Q: The target is CTP synthase from Crocosphaera watsonii, possibly a single domain of it: MFEGKYTELPDSSPIPLIQLQIRQSESIPSISSQGILDTGADCTLVPFSIISQLQAVKLIRGRNTSVIYGVGKQKIIVVPYRVEISFNGSEFVRIKAYACPDTDTDGLTILGRNFLNRYCITFNGRAKKFLIE

The starting design is an 86-residue minibinder: NEEEEDELYRLLQERAKKRGIAPLPSKEEVKQLIKDKGYKKAGFELMKQYPDAPAEDLLVLMLIEADGDDSAEEIHEAFREYVAQQ

Folding the sequences together gives this model.
Amino acid sequence: MFEGKYTELPDSSPIPLIQLQIRQSESIPSISSQGILDTGADCTLVPFSIISQLQAVKLIRGRNTSVIYGVGKQKIIVVPYRVEISFNGSEFVRIKAYACPDTDTDGLTILGRNFLNRYCITFNGRAKKFLIE
Amino acid sequence: NEEEEDELYRLLQERAKKRGIAPLPSKEEVKQLIKDKGYKKAGFELMKQYPDAPAEDLLVLMLIEADGDDSAEEIHEAFREYVAQQ
Repeated sequence: MFEGKYTELPDSSPIPLIQLQIRQSESIPSISSQGILDTGADCTLVPFSIISQLQAVKLIRGRNTSVIYGVGKQKIIVVPYRVEISFNGSEFVRIKAYACPDTDTDGLTILGRNFLNRYCITFNGRAKKFLIE
Repeated sequence: NEEEEDELYRLLQERAKKRGIAPLPSKEEVKQLIKDKGYKKAGFELMKQYPDAPAEDLLVLMLIEADGDDSAEEIHEAFREYVAQQ
């Protein structure tokens, strides 16, 4: 069980932001990244600045680059990686993540449904808190 | 696959134009540089030759030409080293 708080933003509604650890594999140190819990995202996006800090990069062969559609059907060019992600520093989940330009996510990792669907998540907008079980 | 690669080059050039950046290297230029210098040196050279381009766009161009994990790691090493010197 993990309880987090929404993060206040200038000129926008608070978001469910969480500190993540991202690593290439168990034997390699993880990198810290801020991530948003986004049930509207099909896939997980990670900024290139975070991906570039990982050692021993593992591309998914035959899919060195891809195009996905963002808000408003704008094409976003991404690179698929296999990484491990944890929100509690102890349990890492191996998933596919798309690396994208930092400006496309304002420097945030976007945790999509390929990660979120593993958990029971409560979003309490009234209390500005979220719970991961 | 060749058609997908050509489309990615086109999209990156369109993004560069939209941002007011000089044209990015062509697919042939990238391939020739890799052939001449190998992945890591080619990656570093491209980033030096195109200092106004976002380094991540040049990284993507190089990754289109990558062949397996070793070449991709060399390209990421070039990217990390270039960014660290800026």

Where do they meet?

A: Binder helix 1 lies against target Thr65, Lys75 and Ile77. Helix 4 covers target Phe48, Val79 and Pro101, and helix 5 meets target Ser52, Val57 and Tyr81. The structures, and every verdict on whether binding rises, falls or holds, are computed rather than measured.

Q: What does F79D do to the starting design?

A: The modelled interaction gets much weaker. Binder Phe79, in helix 5, rests against target Ser52, but with aspartate the binder cannot be placed reliably. A short, charged side chain probably makes a poor substitute for the ring. The start remains the running best.

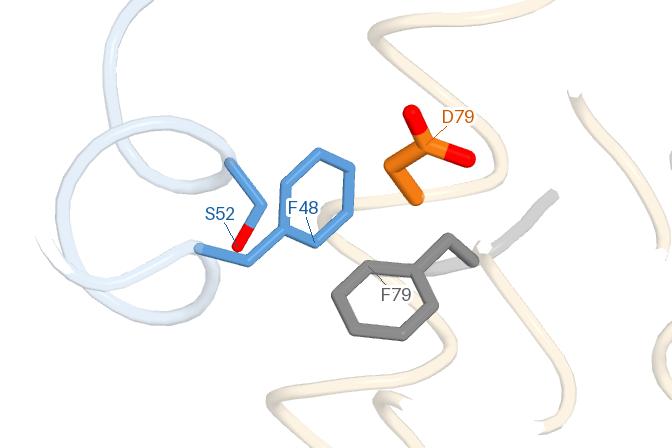
F79D near target Phe48 and Ser52, with the old side chain gray, the new one orange and target residues blue. Here and below, any dashes link polar atoms that lie close in one sampled model; the text counts only contacts that most of the models share.

Q: What about A66E+E73D?

A: This candidate is predicted to destabilize the complex severely and is dropped. Binder Ala66, in a loop, has a backbone hydrogen bond to target Asn64, and binder Glu73, in helix 5, bonds to the backbone of target Val57. Afterwards no dependable binding arrangement emerges. Added bulk and charge at 66, or shorter reach at 73, could be responsible.

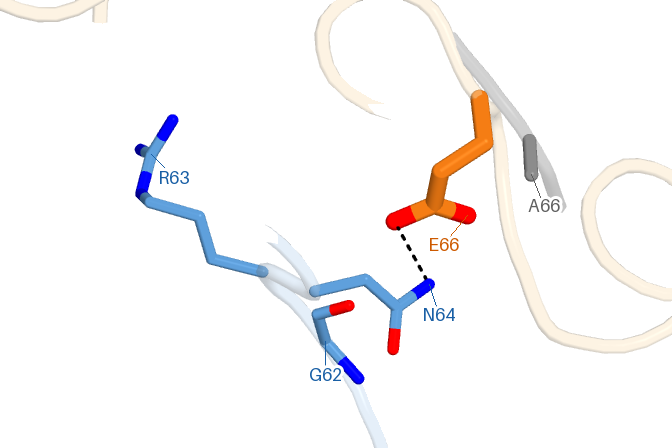
A66E beside target Gly62, Arg63 and Asn64.

Q: And V60F?

A: The modelled interaction gets stronger, making this the running best. Binder Val60, in helix 4, touches only target Phe48. Phenylalanine keeps that contact and adds target Ile77, Val78, Val79, Ala99, Cys100 and Pro101, apparently filling a hydrophobic hollow that valine leaves open. Binder Arg15 also gains contacts with target Pro101 and Thr103.

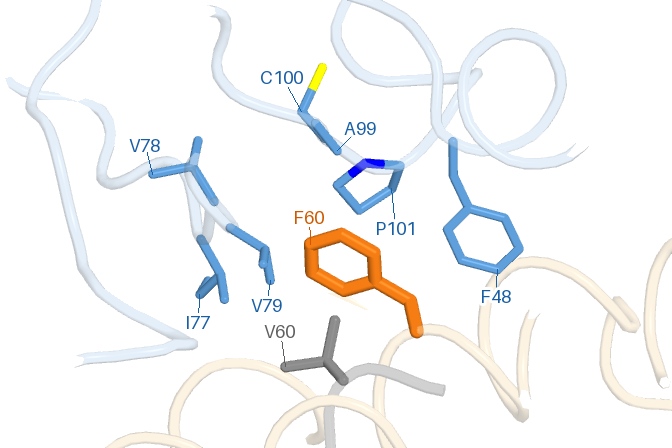
V60F with target Phe48, Ile77, Val78, Val79, Ala99, Cys100 and Pro101.

Q: How does R15F+F79L fare?

A: It is predicted to destabilize the complex and is not kept. Binder Arg15, in helix 1, touches target Pro101, hydrogen-bonds to Thr103 and forms a salt bridge with Asp104; phenylalanine trades all that for contact with target Ile77. Binder Phe79 now spans target Phe48, Ser49 and Ser52, whereas leucine reaches only Phe48. Either loss could matter.

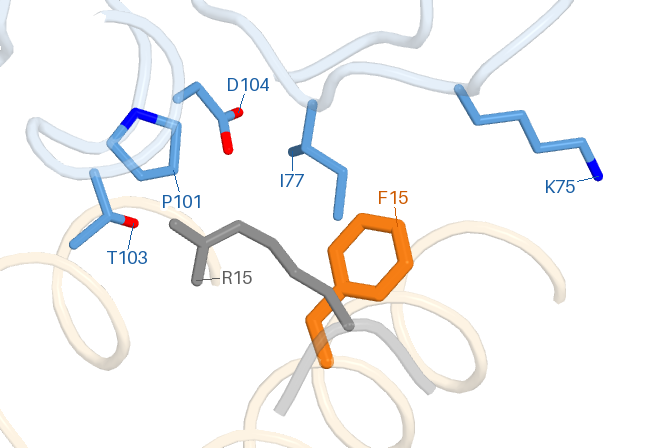
R15F with target Lys75, Ile77, Pro101, Thr103 and Asp104.

Q: What happens with R15F+R19N+H76Q+F79L?

A: The modelled interaction gets far weaker, so the running best stands. Binder Phe15 and Asn19 both touch target Thr103, but neither can replace its arginine's salt bridge to target Asp104. In helix 5, binder Gln76 keeps histidine's hydrogen bond to target Tyr81 but loses the one to Ser52 and the contact with Val57. Binder Leu79 gives up target Ser49. The lost polar bonds plausibly add up, though no edit is isolated.

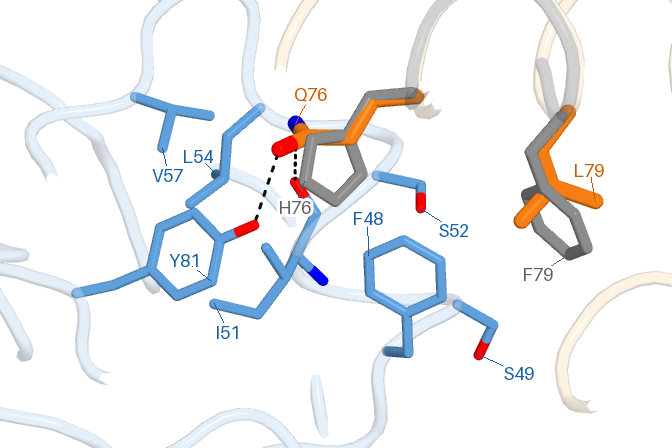
H76Q and F79L with target Phe48, Ser49, Ser52, Val57 and Tyr81.

Q: And R15K+R19N+F60Y+H76Q?

A: A large destabilization of the complex is predicted, and the candidate is discarded. Its placement is too uncertain to read new contacts from. The edits alter both binder arginines facing target Asp104, replace the histidine bonded to target Ser52 and Tyr81, and add a hydroxyl to the ring at binder position 60. That hydroxyl may suit its nonpolar surroundings badly, but the blame cannot be assigned.

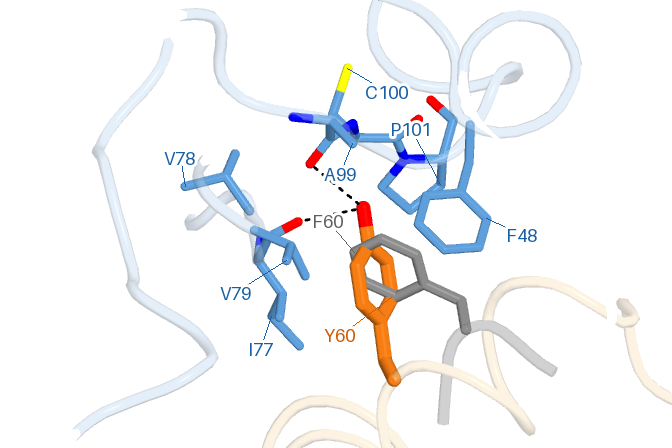
F60Y among target Phe48, Ile77, Val79, Ala99 and Pro101.

Q: What comes of L8M+E56A?

A: Together they are predicted to stabilize the complex, and both join the running best. In helix 1, binder Leu8 touches target Thr65 and Ser66, while the more flexible methionine reaches Thr65 and Ile77. In helix 4, binder Glu56 sits close to the equally negative target Asp102. Alanine still touches Asp102, though it loses target Phe48. Relief of that repulsion is a plausible explanation, but methionine may contribute too.

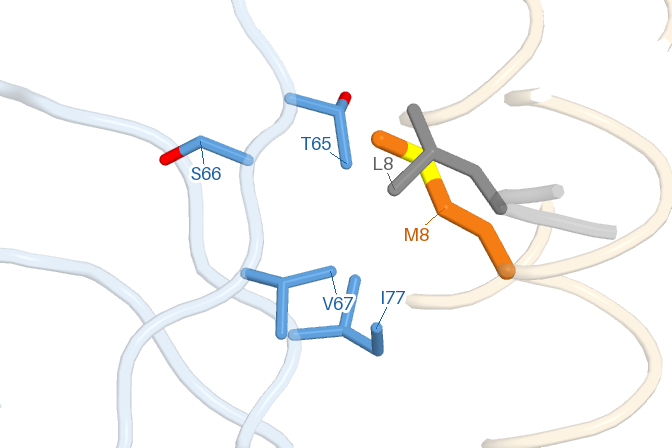
L8M with target Thr65, Ser66, Val67 and Ile77.

Q: What does L11I+E65Q do?

A: The modelled interaction stays about the same, and neither edit is adopted. Binder residue 11, in helix 1, touches target Lys75 and Ile77 as either leucine or isoleucine. Binder Glu65, in helix 4, only grazes target Arg63, so little seems to be lost when glutamine makes no lasting contact.

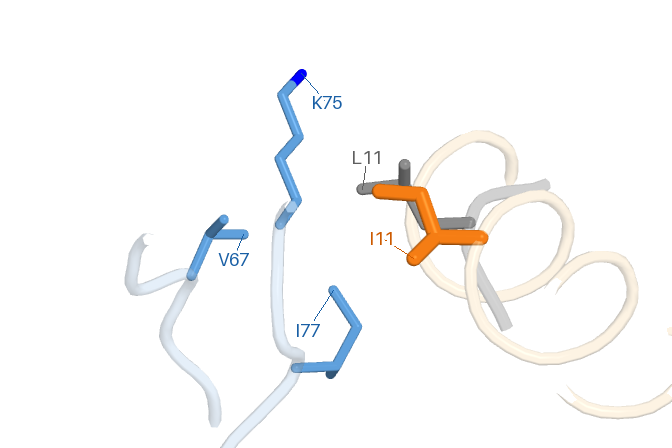
L11I with target Val67, Lys75 and Ile77.

Q: And L11I alone?

A: Predicted stability is essentially unchanged, and the running best keeps leucine. Binder Ile11 again meets target Lys75 and Ile77, suggesting that this spot accepts either branching pattern.

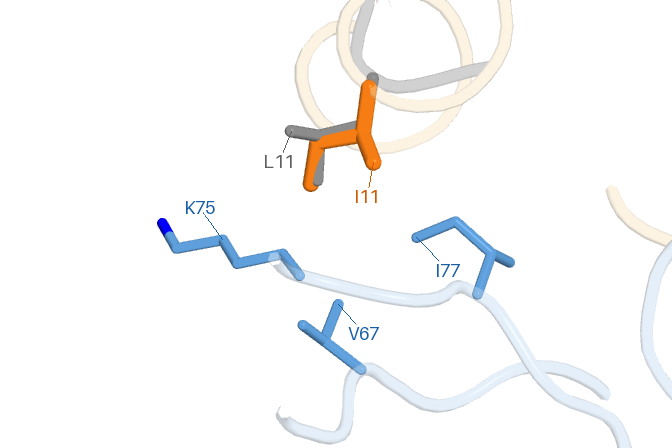
L11I on its own, beside target Val67, Lys75 and Ile77.

Q: How about P51G?

A: The modelled interaction weakens sharply, so proline stays. Binder residue 51 lies in a loop and has no persistent target contact in either form. Yet the binder shifts, losing the salt bridges from its Glu5 to target Arg63 and its Glu7 to target Lys75, although its Glu4 picks up Lys75. Proline restricts the backbone while glycine frees it, so this loop may help position the binding helices.

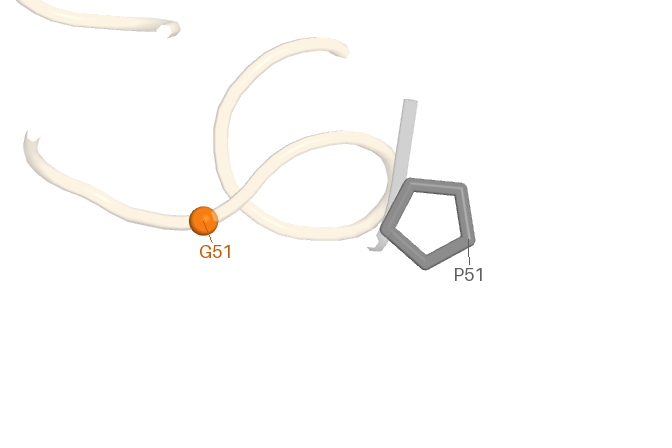
P51G, with the old binder laid onto the new pose and no target residue close enough to draw.

Q: What does F79Y do?

A: It leaves the modelled interaction roughly level and is not taken up. Binder Tyr79 covers target Phe48, Ser49 and Ser52 just as phenylalanine does, so the hydroxyl appears to be tolerated without finding a partner.

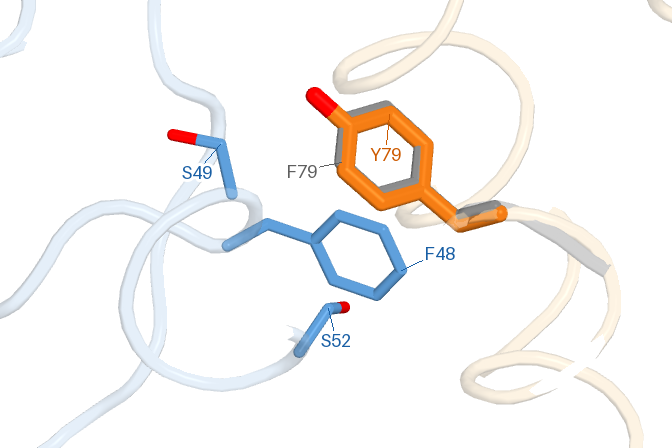
F79Y with target Phe48, Ser49 and Ser52.

Q: What about R19K+D52L+A56Q+L59A?

A: The modelled interaction gets stronger, and all four edits enter the running best. Binder Gln56 regains target Phe48 and hydrogen-bonds to both the side chain and backbone of target Asp102. An amide can donate such bonds without glutamate's repulsion. Binder Ala59, also in helix 4, still touches target Phe48, as leucine did. Binder Lys19 gives up arginine's contacts with target Thr103, Asp104 and Asp106, and binder loop residue 52 has no stable contact before or after.

The binder also shifts, its Arg15 recovering contacts with target Pro101 and Thr103. Gln56 is a likely contributor, but the credit belongs to the set.

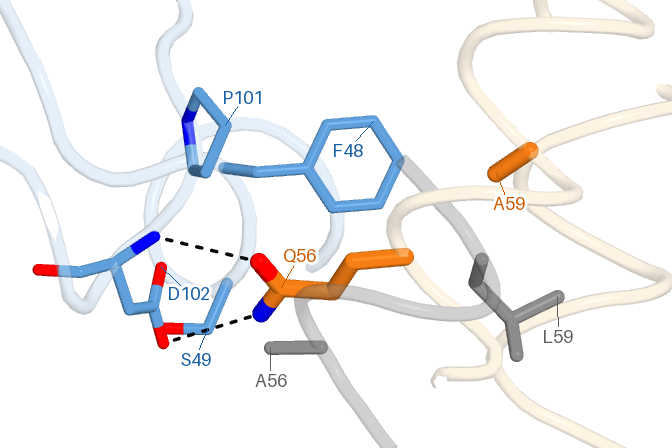
A56Q and L59A with target Phe48, Ser49, Pro101 and Asp102.

Q: And S71E?

A: This is predicted to destabilize the complex greatly and is left behind. Binder residue 71, in helix 5, makes no sustained target contact as serine or glutamate, so its own contacts do not explain the result. Elsewhere, hydrogen bonds vanish between binder Ile64 and target Asn64, binder Glu73 and target Ala56, and binder Arg15 and target Thr103, hinting at an indirect disturbance.

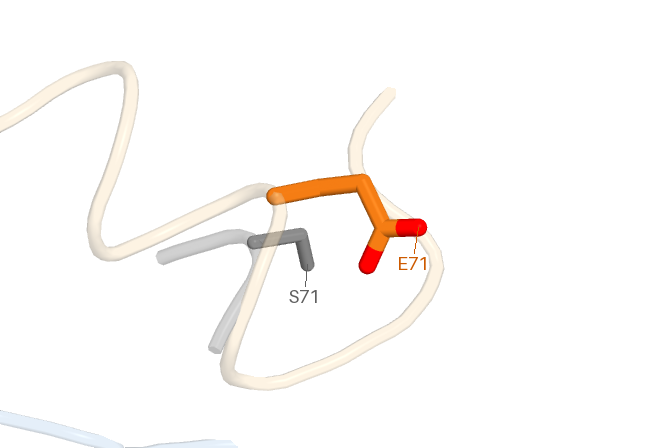
S71E, with no target residue close enough to draw.

Q: What follows from M8N+Q56R?

A: A much weaker modelled interaction, which leaves the running best in place. Binder Met8 by now lies along target Thr65, Ser66 and Val67; the shorter, polar asparagine touches only target Ile77. Arginine at binder position 56 might seem a natural partner for target Asp102, yet it holds no contact, and glutamine's hydrogen bonds are gone. The binder shifts, and its Phe60 loses target Ile77. Either edit could drive this.

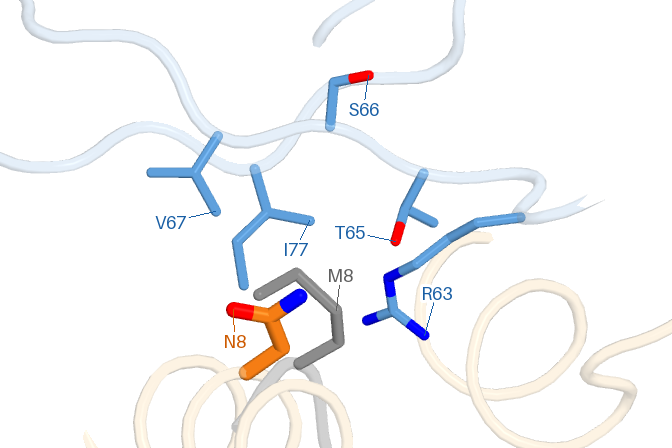
M8N with target Arg63, Thr65, Ser66, Val67 and Ile77.

Q: How does F79Y fare on the present running best?

A: Here it is predicted to stabilize the complex and is carried forward. Both rings at binder position 79 touch target Phe48 and Ser52, and no new hydrogen bond appears, so the contacts leave the gain unexplained. Since the same edit was neutral earlier, its value may depend on the surrounding design.

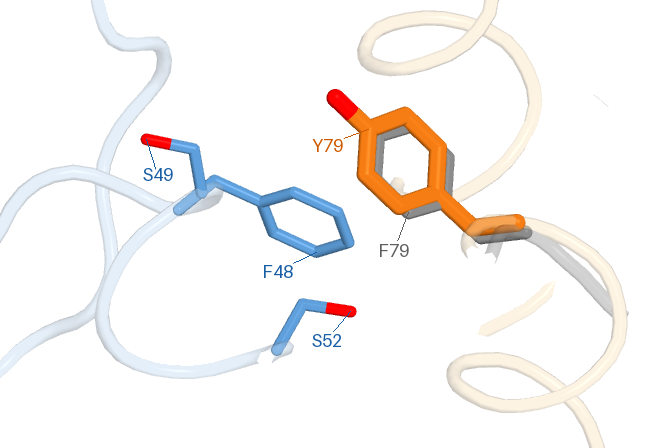
F79Y beside target Phe48, Ser49 and Ser52.

Q: And Q56L+H76Q?

A: The modelled interaction gets far weaker, and the pair is rejected. Binder Leu56 cannot form glutamine's side-chain hydrogen bonds and loses touch with target Asp102 and Phe48. Binder Gln76 still bonds to target Tyr81, but loses histidine's bond to Ser52 and its contacts with Phe48 and Val57. Binder Glu73 also lets go of the target Val57 backbone. Two polar anchors seem to loosen at once.

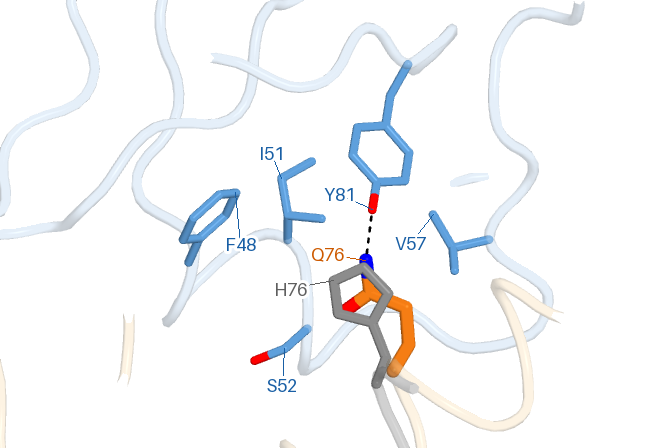
H76Q with target Phe48, Ile51, Ser52, Val57 and Tyr81.

Q: Which design is best overall?

A: The one carrying L8M+R19K+D52L+E56Q+L59A+V60F+F79Y. Its modelled interaction is far stronger than the start's, and its interface is predicted with confidence.

Its sequence is: NEEEEDEMYRLLQERAKKKGIAPLPSKEEVKQLIKDKGYKKAGFELMKQYPLAPAQDLAFLMLIEADGDDSAEEIHEAYREYVAQQ

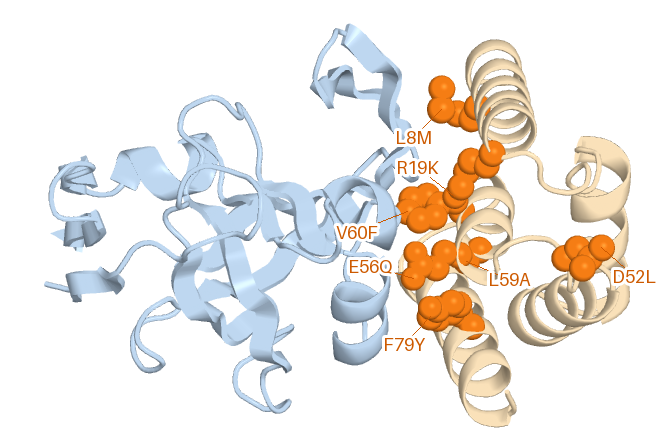
The whole final complex, with the target pale blue, the binder pale orange and side chains that differ from the start as orange spheres.

Q: What does this target want from a binder?

A: The predictions favor phenylalanine at binder position 60, filling the hydrophobic patch around target Phe48, Ile77, Val79 and Pro101, and an aromatic ring at 79 against target Phe48 and Ser52. Those two positions have support from single edits.

Combined edits point to a neutral hydrogen-bonding glutamine at 56 for target Asp102, histidine at 76 for target Ser52 and Tyr81, arginine at 15 for target Asp104, and methionine at 8 along target Thr65 to Val67. Binder position 11 takes leucine or isoleucine.

The predictions argue against aspartate at binder position 79 and, less directly, against charge of either sign or leucine at 56, and against A66E+E73D. They also favor keeping binder Pro51 and Ser71, which matter even without steady contact with the target.